The binder covers a surface where one helix of the target lies beside a group of strands, with leucines and methionines in the middle and charged side chains around the rim. The target is an RNA 2',3'-cyclic phosphodiesterase from Rhodobacterales, and the binder is a 74-residue minibinder that meets it with two helices.

Target sequence: MRSFVAIPLTDDAARALAAVQRRLDVGRRVPRDNLHLTLAFLGDQPEETLGTLHEELLRIHCEPFAISLSGLGQHGRAVHLAVPETPPLTDLHDRINRAVNRAGISLPRRRFRPHVTIIRLKSGTRLRRLRGEVAGFRYENMPVDHFALFASTLHPEGARYECLMDYPLTASRDFAGS

Starting binder: RAEELRRRIEALRQQIREVARQIIQVRRAIRASEGSSGEVRRALEERLAALQEENQRLWIEAMRAVRELKRVLQ

Here is the predicted structure of the unmutated complex.
Amino acid sequence: MRSFVAIPLTDDAARALAAVQRRLDVGRRVPRDNLHLTLAFLGDQPEETLGTLHEELLRIHCEPFAISLSGLGQHGRAVHLAVPETPPLTDLHDRINRAVNRAGISLPRRRFRPHVTIIRLKSGTRLRRLRGEVAGFRYENMPVDHFALFASTLHPEGARYECLMDYPLTASRDFAGS
Amino acid sequence: RAEELRRRIEALRQQIREVARQIIQVRRAIRASEGSSGEVRRALEERLAALQEENQRLWIEAMRAVRELKRVLQ
């Protein structure tokens, strides 16, 4: 099953990005329900391996935090917003990658470059208009209170995602004070 | 048929979420029992093992439902 671990966007952030997509009016827009920050791309994995990963992800205990979206850019065919690295985000990413390794999934080593893809372009397209109209777009302090494991299916009209499980982030006070 | 499967998947996710909540609570209790009698700790560890078995059963069932939904939507 083709799968990935990600932070889905809040409804409010997704609405803000939908406005950016409309102003750009290019390529294939990522649907609001599909907007996310990928933490680990797993590729095609056996369902039993994903079950083991699920058990490892349940062990992750991180406090809720916030992320910001800024810096419109392009990487290949993907138009994206950057997400500044912060210690909480990097810690969650590292914990998820360790859980992935403990589940027996070997991923290529890659530098973590957190971002949210908003548009997919046809090959060879370069986006001069991005600078003029939306260059200063920022969305500050999107709350992150969970992450999720998704299955993906490729369709001619775009990828479809199915949430396999959500994993809440909980304040340390709940564990220390209980 | 697809709507029925989506409802089933959501119900299974809710059950898995509840079992996960109980696992977290039992793990907290095990940590809190580090000075306690061995009987209390063993009972908590047995409950944890039972919850982990239930979690695994629900996961397999959820994965079957997701696979069937993908088949129906093709």
């Amino acid at each position: 099953m083709r799968s990935f671990v990600a932070i889905p966007l809040t409804d409010d952030a997704a609405r803000a990005l939908a406005a950016v997509q409309r102003r750009l009016d290019v390529g294939r827009r990522v649907p609001r329900d599909n907007l996310h920050l990928t933490l680990a791309f797993l590729g095609d994995q056996p369902e039993e391996t994903l079950g083991t990963l699920h058990e490892e992800l349940l062990r992750i205990h991180c406090e809720p935090f916030a992320i910001s979206l800024s810096g419109l850019g392009q990487h290949g065919r993907a138009v994206h917003l950057a997400v500044p690295e912060t210690p909480p985000l990097t810690d969650l990413h590292d914990r998820i990658n360790r859980a992935v390794n403990r589940a027996g999934i070997s991923l290529p080593r890659r530098r973590f470059r957190p971002h949210v893809t908003i548009i997919r372009l046809k090959s060879g397209t370069r986006l001069r208009r991005l600078r003029g109209e939306v260059a200063g777009f920022r969305y500050e302090n999107m709350p992150v209170d969970h992450f999720a494991l998704f299955a993906s299916t490729l369709h001619p009209e775009g990828a479809r995602y199915e949430c396999l499980m959500d994993y809440p982030l909980t304040a340390s006070r709940d564990f220390a004070g209980s | 048929r697809a709507e029925e499967l989506r409802r089933r998947i959501e119900a299974l996710r809710q059950q898995i979420r509840e079992v996960a909540r109980q696992i977290i609570q039992v793990r907290r209790a095990i940590r809190a029992s580090e000075g306690s009698s061995g009987e209390v700790r063993r009972a908590l560890e047995e409950r944890l093992a039972a919850l982990q078995e239930e979690n695994q059963r629900l996961w397999i069932e959820a994965m079957r439902a997701v696979r069937e939904l993908k088949r129906v939507l093709q």

Every structure and effect on binding described here is a computed estimate, plausible but never measured.

At the start, the binder's first helix rests I16 on target M165 and pairs R13 and R17 with target D166. Its second helix sets W59, M63 and V66 on the largely hydrophobic middle, while R67 pairs with target E47 and K70 hydrogen-bonds to target T153. Each variant is made from the template, the best design so far, and compared with it. All substitutions are in the binder.

Compared with the starting template, the binder carrying R17F+Q56H shows a predicted loss of affinity. R17 forms a salt bridge with target D166, whereas Q56 only grazes target E55. The variant cannot be placed reliably, so its contacts are unknown. Phenylalanine cannot pair with an aspartate, which may explain the loss, though Q56H could contribute.

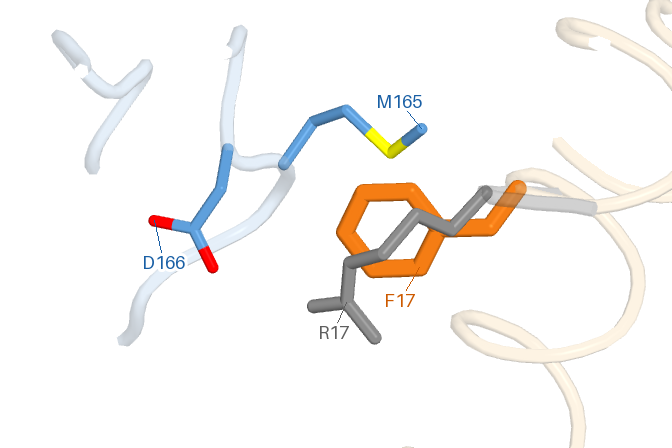
R17F is shown near target M165 and D166, with the old side chain gray, the new one orange and target residues blue. Only one of the repeated predictions is pictured each time, with dashes for its possible hydrogen bonds; the description keeps to bonds found in a majority of the models.

R13K+W59F is predicted to render the binder more potent at binding the target. K13 gives up the arginine's salt bridge to target D166, but hydrogen-bonds to the backbone of target C163 and lies against L164. F59 keeps the tryptophan's contacts with target L50, G51, H54 and L149 and adds L164. Nearby, binder Q56 reaches target G51, binder M63 reaches target L50, and binder R64 pairs with target E47. The smaller ring may let the second helix settle closer, although the two substitutions cannot be judged separately. Both enter the template.

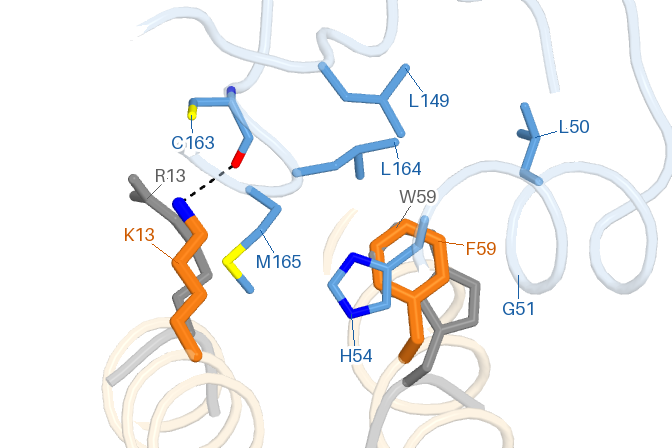
W59F and R13K are shown with target L50, G51, H54, L149 and C163 to M165.

K13N+Q74L in the binder: a poorer predicted binder than the template. N13 keeps the hydrogen bond to the target C163 backbone but leaves L164, and binder position 74 makes no lasting contact in either form. The binder shifts, losing the salt bridge from R64 to target E47 and bringing R6 near the similarly charged target R160. Asparagine may be too short to hold the backbone bond without disturbing the rest.

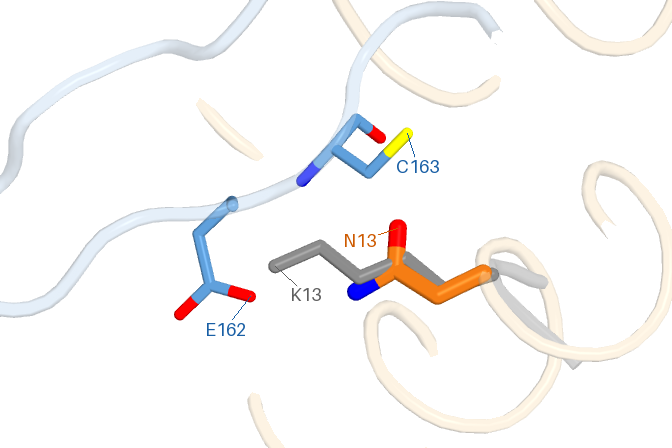
K13N is shown near target E162 and C163, with the old binder laid onto the new pose.

The R17L+Q74R variant is modelled to engage the target less strongly than the template does. L17 still leans on target M165 but cannot form the salt bridge to D166, and binder F59 loses touch with target L164. Position 74 again finds no steady partner, so the missing charge at 17 is the likelier cause.

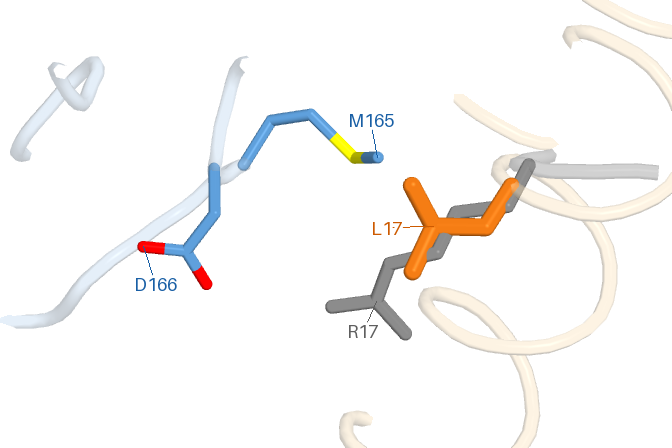
R17L is shown beside target M165 and D166.

Against the template, the binder carrying F59Y+R64E shows a large predicted loss of affinity. No dependable arrangement of the complex emerges. In the template's geometry, tyrosine would bring a hydroxyl among target L50, L149 and L164, while glutamate would turn the attraction to target E47 into repulsion. Either could be responsible.

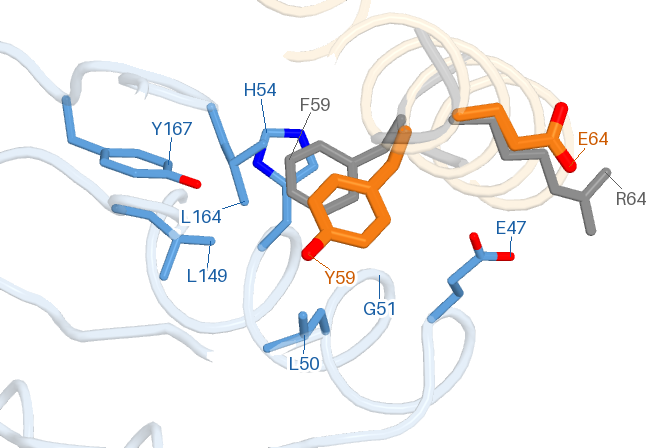
F59Y+R64E is laid onto the earlier design's pose, near target E47, L50, H54, L149 and L164.

I24D+A50R renders the binder more potent in the prediction. Neither I24 nor A50 holds a steady target contact in the template. Afterwards D24 just brushes target H61, and R50 still has no partner. The contacts do not explain the gain, but both substitutions are carried forward.

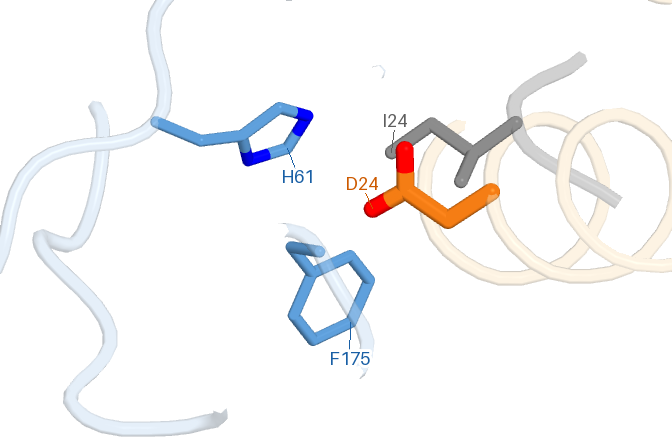
I24D is shown with target H61 and F175.

F59T+R64K in the binder: expected to bind far more poorly than the template. The modelled complex is too uncertain to yield contacts. Threonine is presumably too small and polar to replace a ring that spans target L50, G51, H54, L149 and L164. Lysine retains the charge that suits target E47, making F59T the stronger suspect.

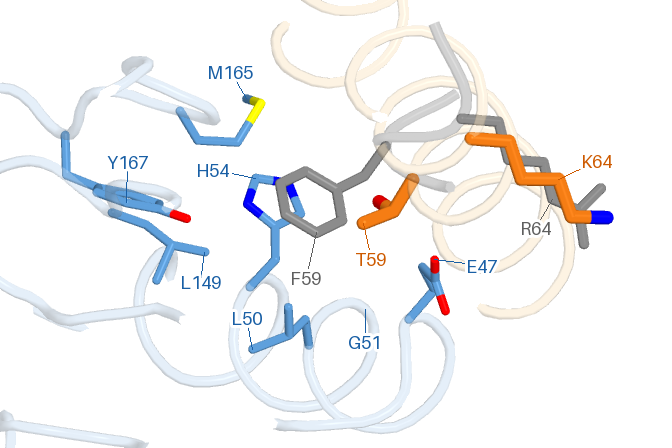
F59T and R64K are shown with target residues including E47, L50, H54 and L149.

The K13Q+I16G variant is predicted to engage the target much less strongly than the template. Q13 preserves the bond to the target C163 backbone but loses the lysine's packing against L164 and M165. Glycine at 16 leaves target M165, as does binder R17, and the salt bridge from R64 to target E47 disappears. Uncovering the methionine probably costs hydrophobic contact, and glycine may also loosen the helix.

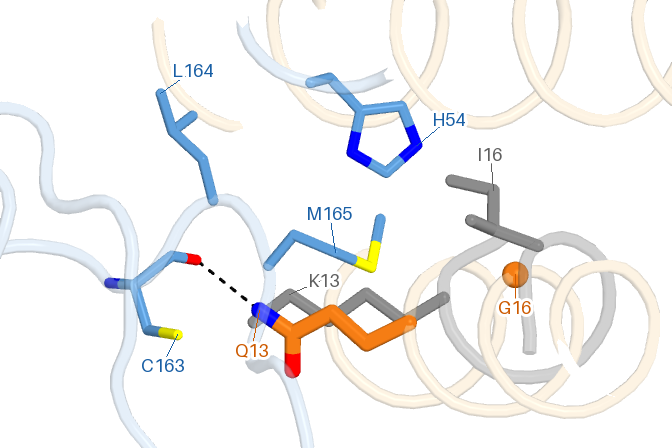
K13Q and I16G are shown with target H54, C163, L164 and M165.

Relative to the template, the binder carrying A20E+F59R shows a steep drop in computed affinity. A20 sits against target L58, and F59 lies among the target's nearby leucines. The variant has no trustworthy placement, but both substitutions put charge where nonpolar groups meet, and burying either charge is likely to be costly.

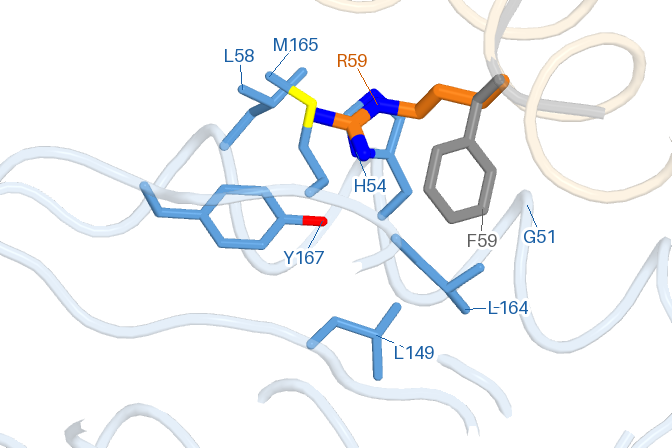
F59R is laid onto the earlier design's pose, near target H54, L58, L149, L164 and M165.

F59Y+I60M is expected to render the binder far less potent. Y59 stays on target L50, G51 and H54 but loses L149 and L164. M60 rests on target E47, which I60 only skims. Binder K13 and M63 also leave target L164, and R17 leaves target M165. New contacts from D24 to target H61 and from K70 to target E162 evidently do not compensate. The hydroxyl may keep the ring away from the strand leucines, though tyrosine is again not tested alone.

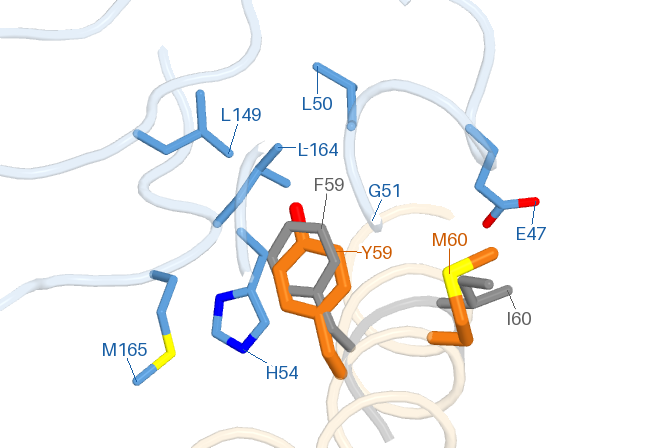
F59Y and I60M are shown with target residues including E47, L50, H54, L149 and L164.

R64H+R67P in the binder: a much poorer binder than the template, by prediction. Both arginines form salt bridges with target E47. H64 offers it a hydrogen bond instead, while P67 scarcely reaches target M1 and E162. Binder V66 loses target L164, and K70 loses its bond to target T153. Proline probably distorts the helix, adding to the cost of the lost charge pairs.

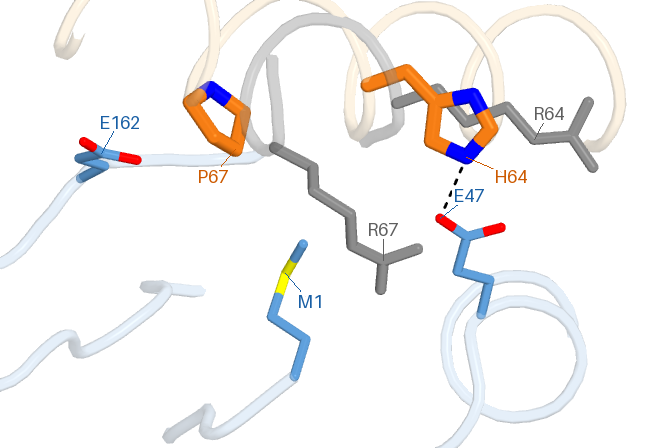
R67P and R64H are shown with target M1, E47 and E162.

The R6Y+F59W variant engages the target far less strongly than the template in the model. Y6 merely grazes target E162, with which R6 forms a salt bridge. W59 hydrogen-bonds to the backbone of target E47 and trades target L164 for M165. Despite some new contacts elsewhere, binder M63 leaves target L50 and R64 loses its salt bridge, undoing two gains that came with R13K+W59F. The larger ring may displace the helix, but the starting design accommodates tryptophan, so R6Y may account for much of the loss.

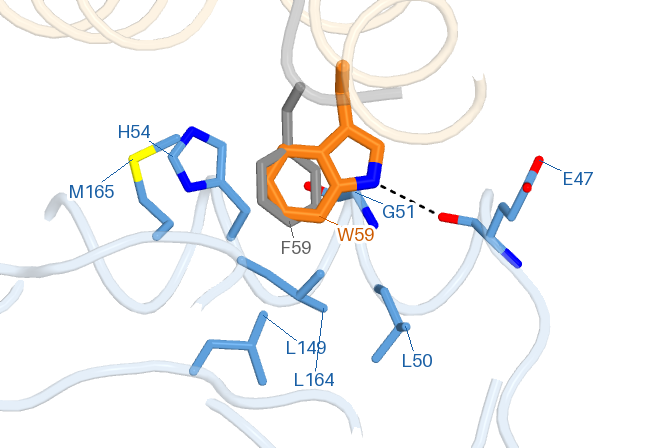
F59W is shown among target E47, L50, G51, H54, L149, L164 and M165.

In comparison with the template, the binder carrying R6F+R64F shows a large loss of predicted affinity. The salt bridges to target E162 and E47 both go. F6 finds no stable contact, F64 hardly meets target E47, and binder K13 slips off target L164. Aromatic rings appear to be poor replacements for these two charges, though the share of each is unknown.

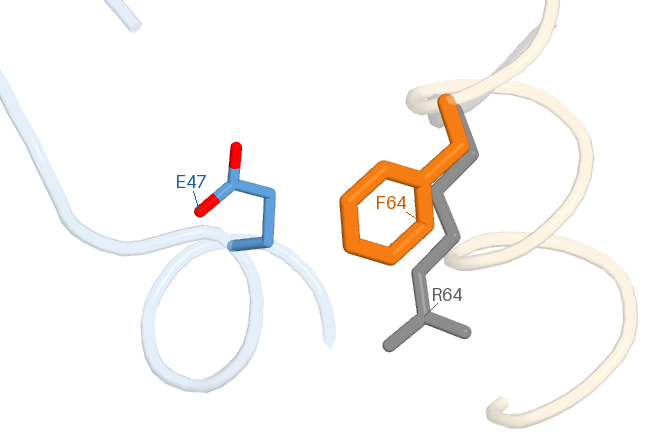
R64F is shown beside target E47.

F59L+K70R is computed to render the binder much less potent. Of the phenylalanine's partners, L59 retains only target H54. R70 still lies against target T153 but lacks the lysine's hydrogen bond. Hydrophobicity alone seems insufficient at 59, where a flat ring reaches further, although the lost bond may matter too.

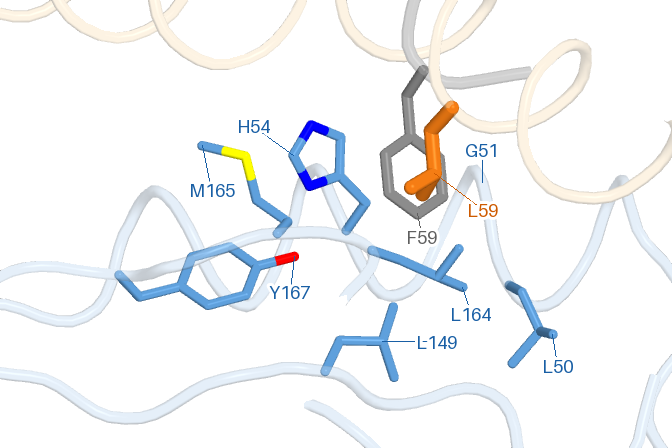
F59L is shown with target residues including L50, G51, H54, L149 and L164.

N55D+K70F in the binder: predicted to bind far better than the template. D55 keeps the asparagine's hydrogen bond to target H54, which its charge may strengthen. F70 gives up the bond to target T153 and spreads across target A151, S152, T153, R160 and E162. Binder L69 now meets target E162, L73 bonds through its backbone to target R160, and Q56 bonds to the backbone of target G51. The ring probably packs on the nonpolar portions of these mostly polar strand residues. The contacts point toward K70F, but no variant isolates it, and both substitutions are kept.

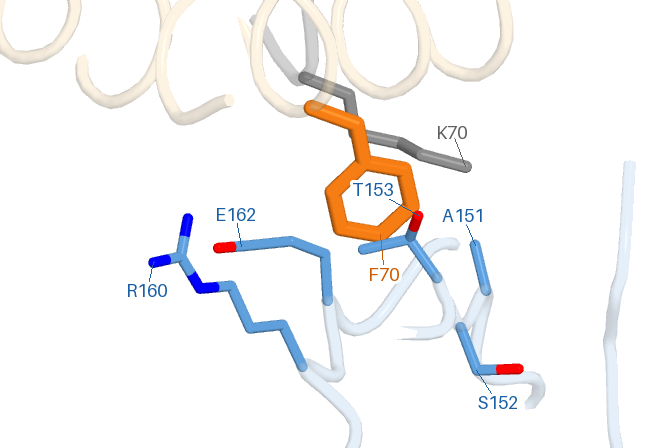
K70F is shown with target A151, S152, T153, R160 and E162.

The best design overall carries R13K+I24D+A50R+N55D+W59F+K70F. It is predicted to bind far better than the starting design, and its interface is modelled with confidence.

Final binder: RAEELRRRIEALKQQIREVARQIDQVRRAIRASEGSSGEVRRALEERLARLQEEDQRLFIEAMRAVRELFRVLQ

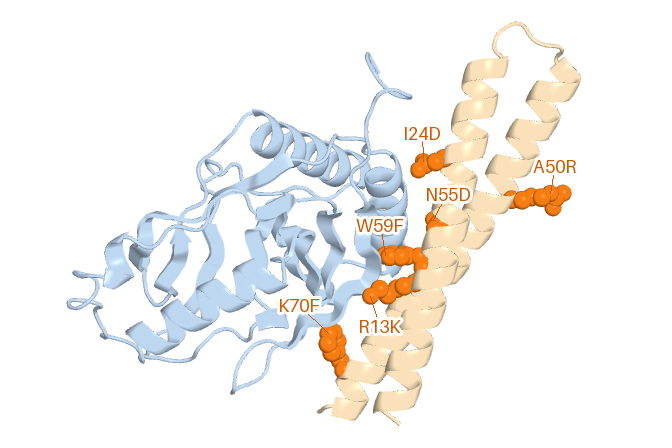
The whole final complex is shown with the target pale blue, the binder pale orange and the side chains that differ from the start as orange spheres.

The predictions favor a binder with a closely fitted hydrophobic center. Phenylalanine is the preferred residue tried at 59, facing target L50, G51, H54 and L149. Around it, binder I16 covers target M165, and binder M63 and V66 cover target M1 and L164. A second phenylalanine at 70 extends the interface along the target's strands, and is favored together with an aspartate at 55 that bonds to target H54.

At the rim, the predictions favor long, positively charged side chains: R6 for target E162, R17 for target D166, and R64 and R67 for target E47. Lysine at 13 supplies both packing and a bond to the target C163 backbone. D24 and R50 accompany a gain but have no clear interface role. Because substitutions come in pairs, the warnings are inferences: avoid removing or reversing the rim charges, shortening residue 13, placing charge at 20, putting a charged, hydroxyl-bearing or smaller side chain at 59, or introducing glycine or proline into the contacting helices.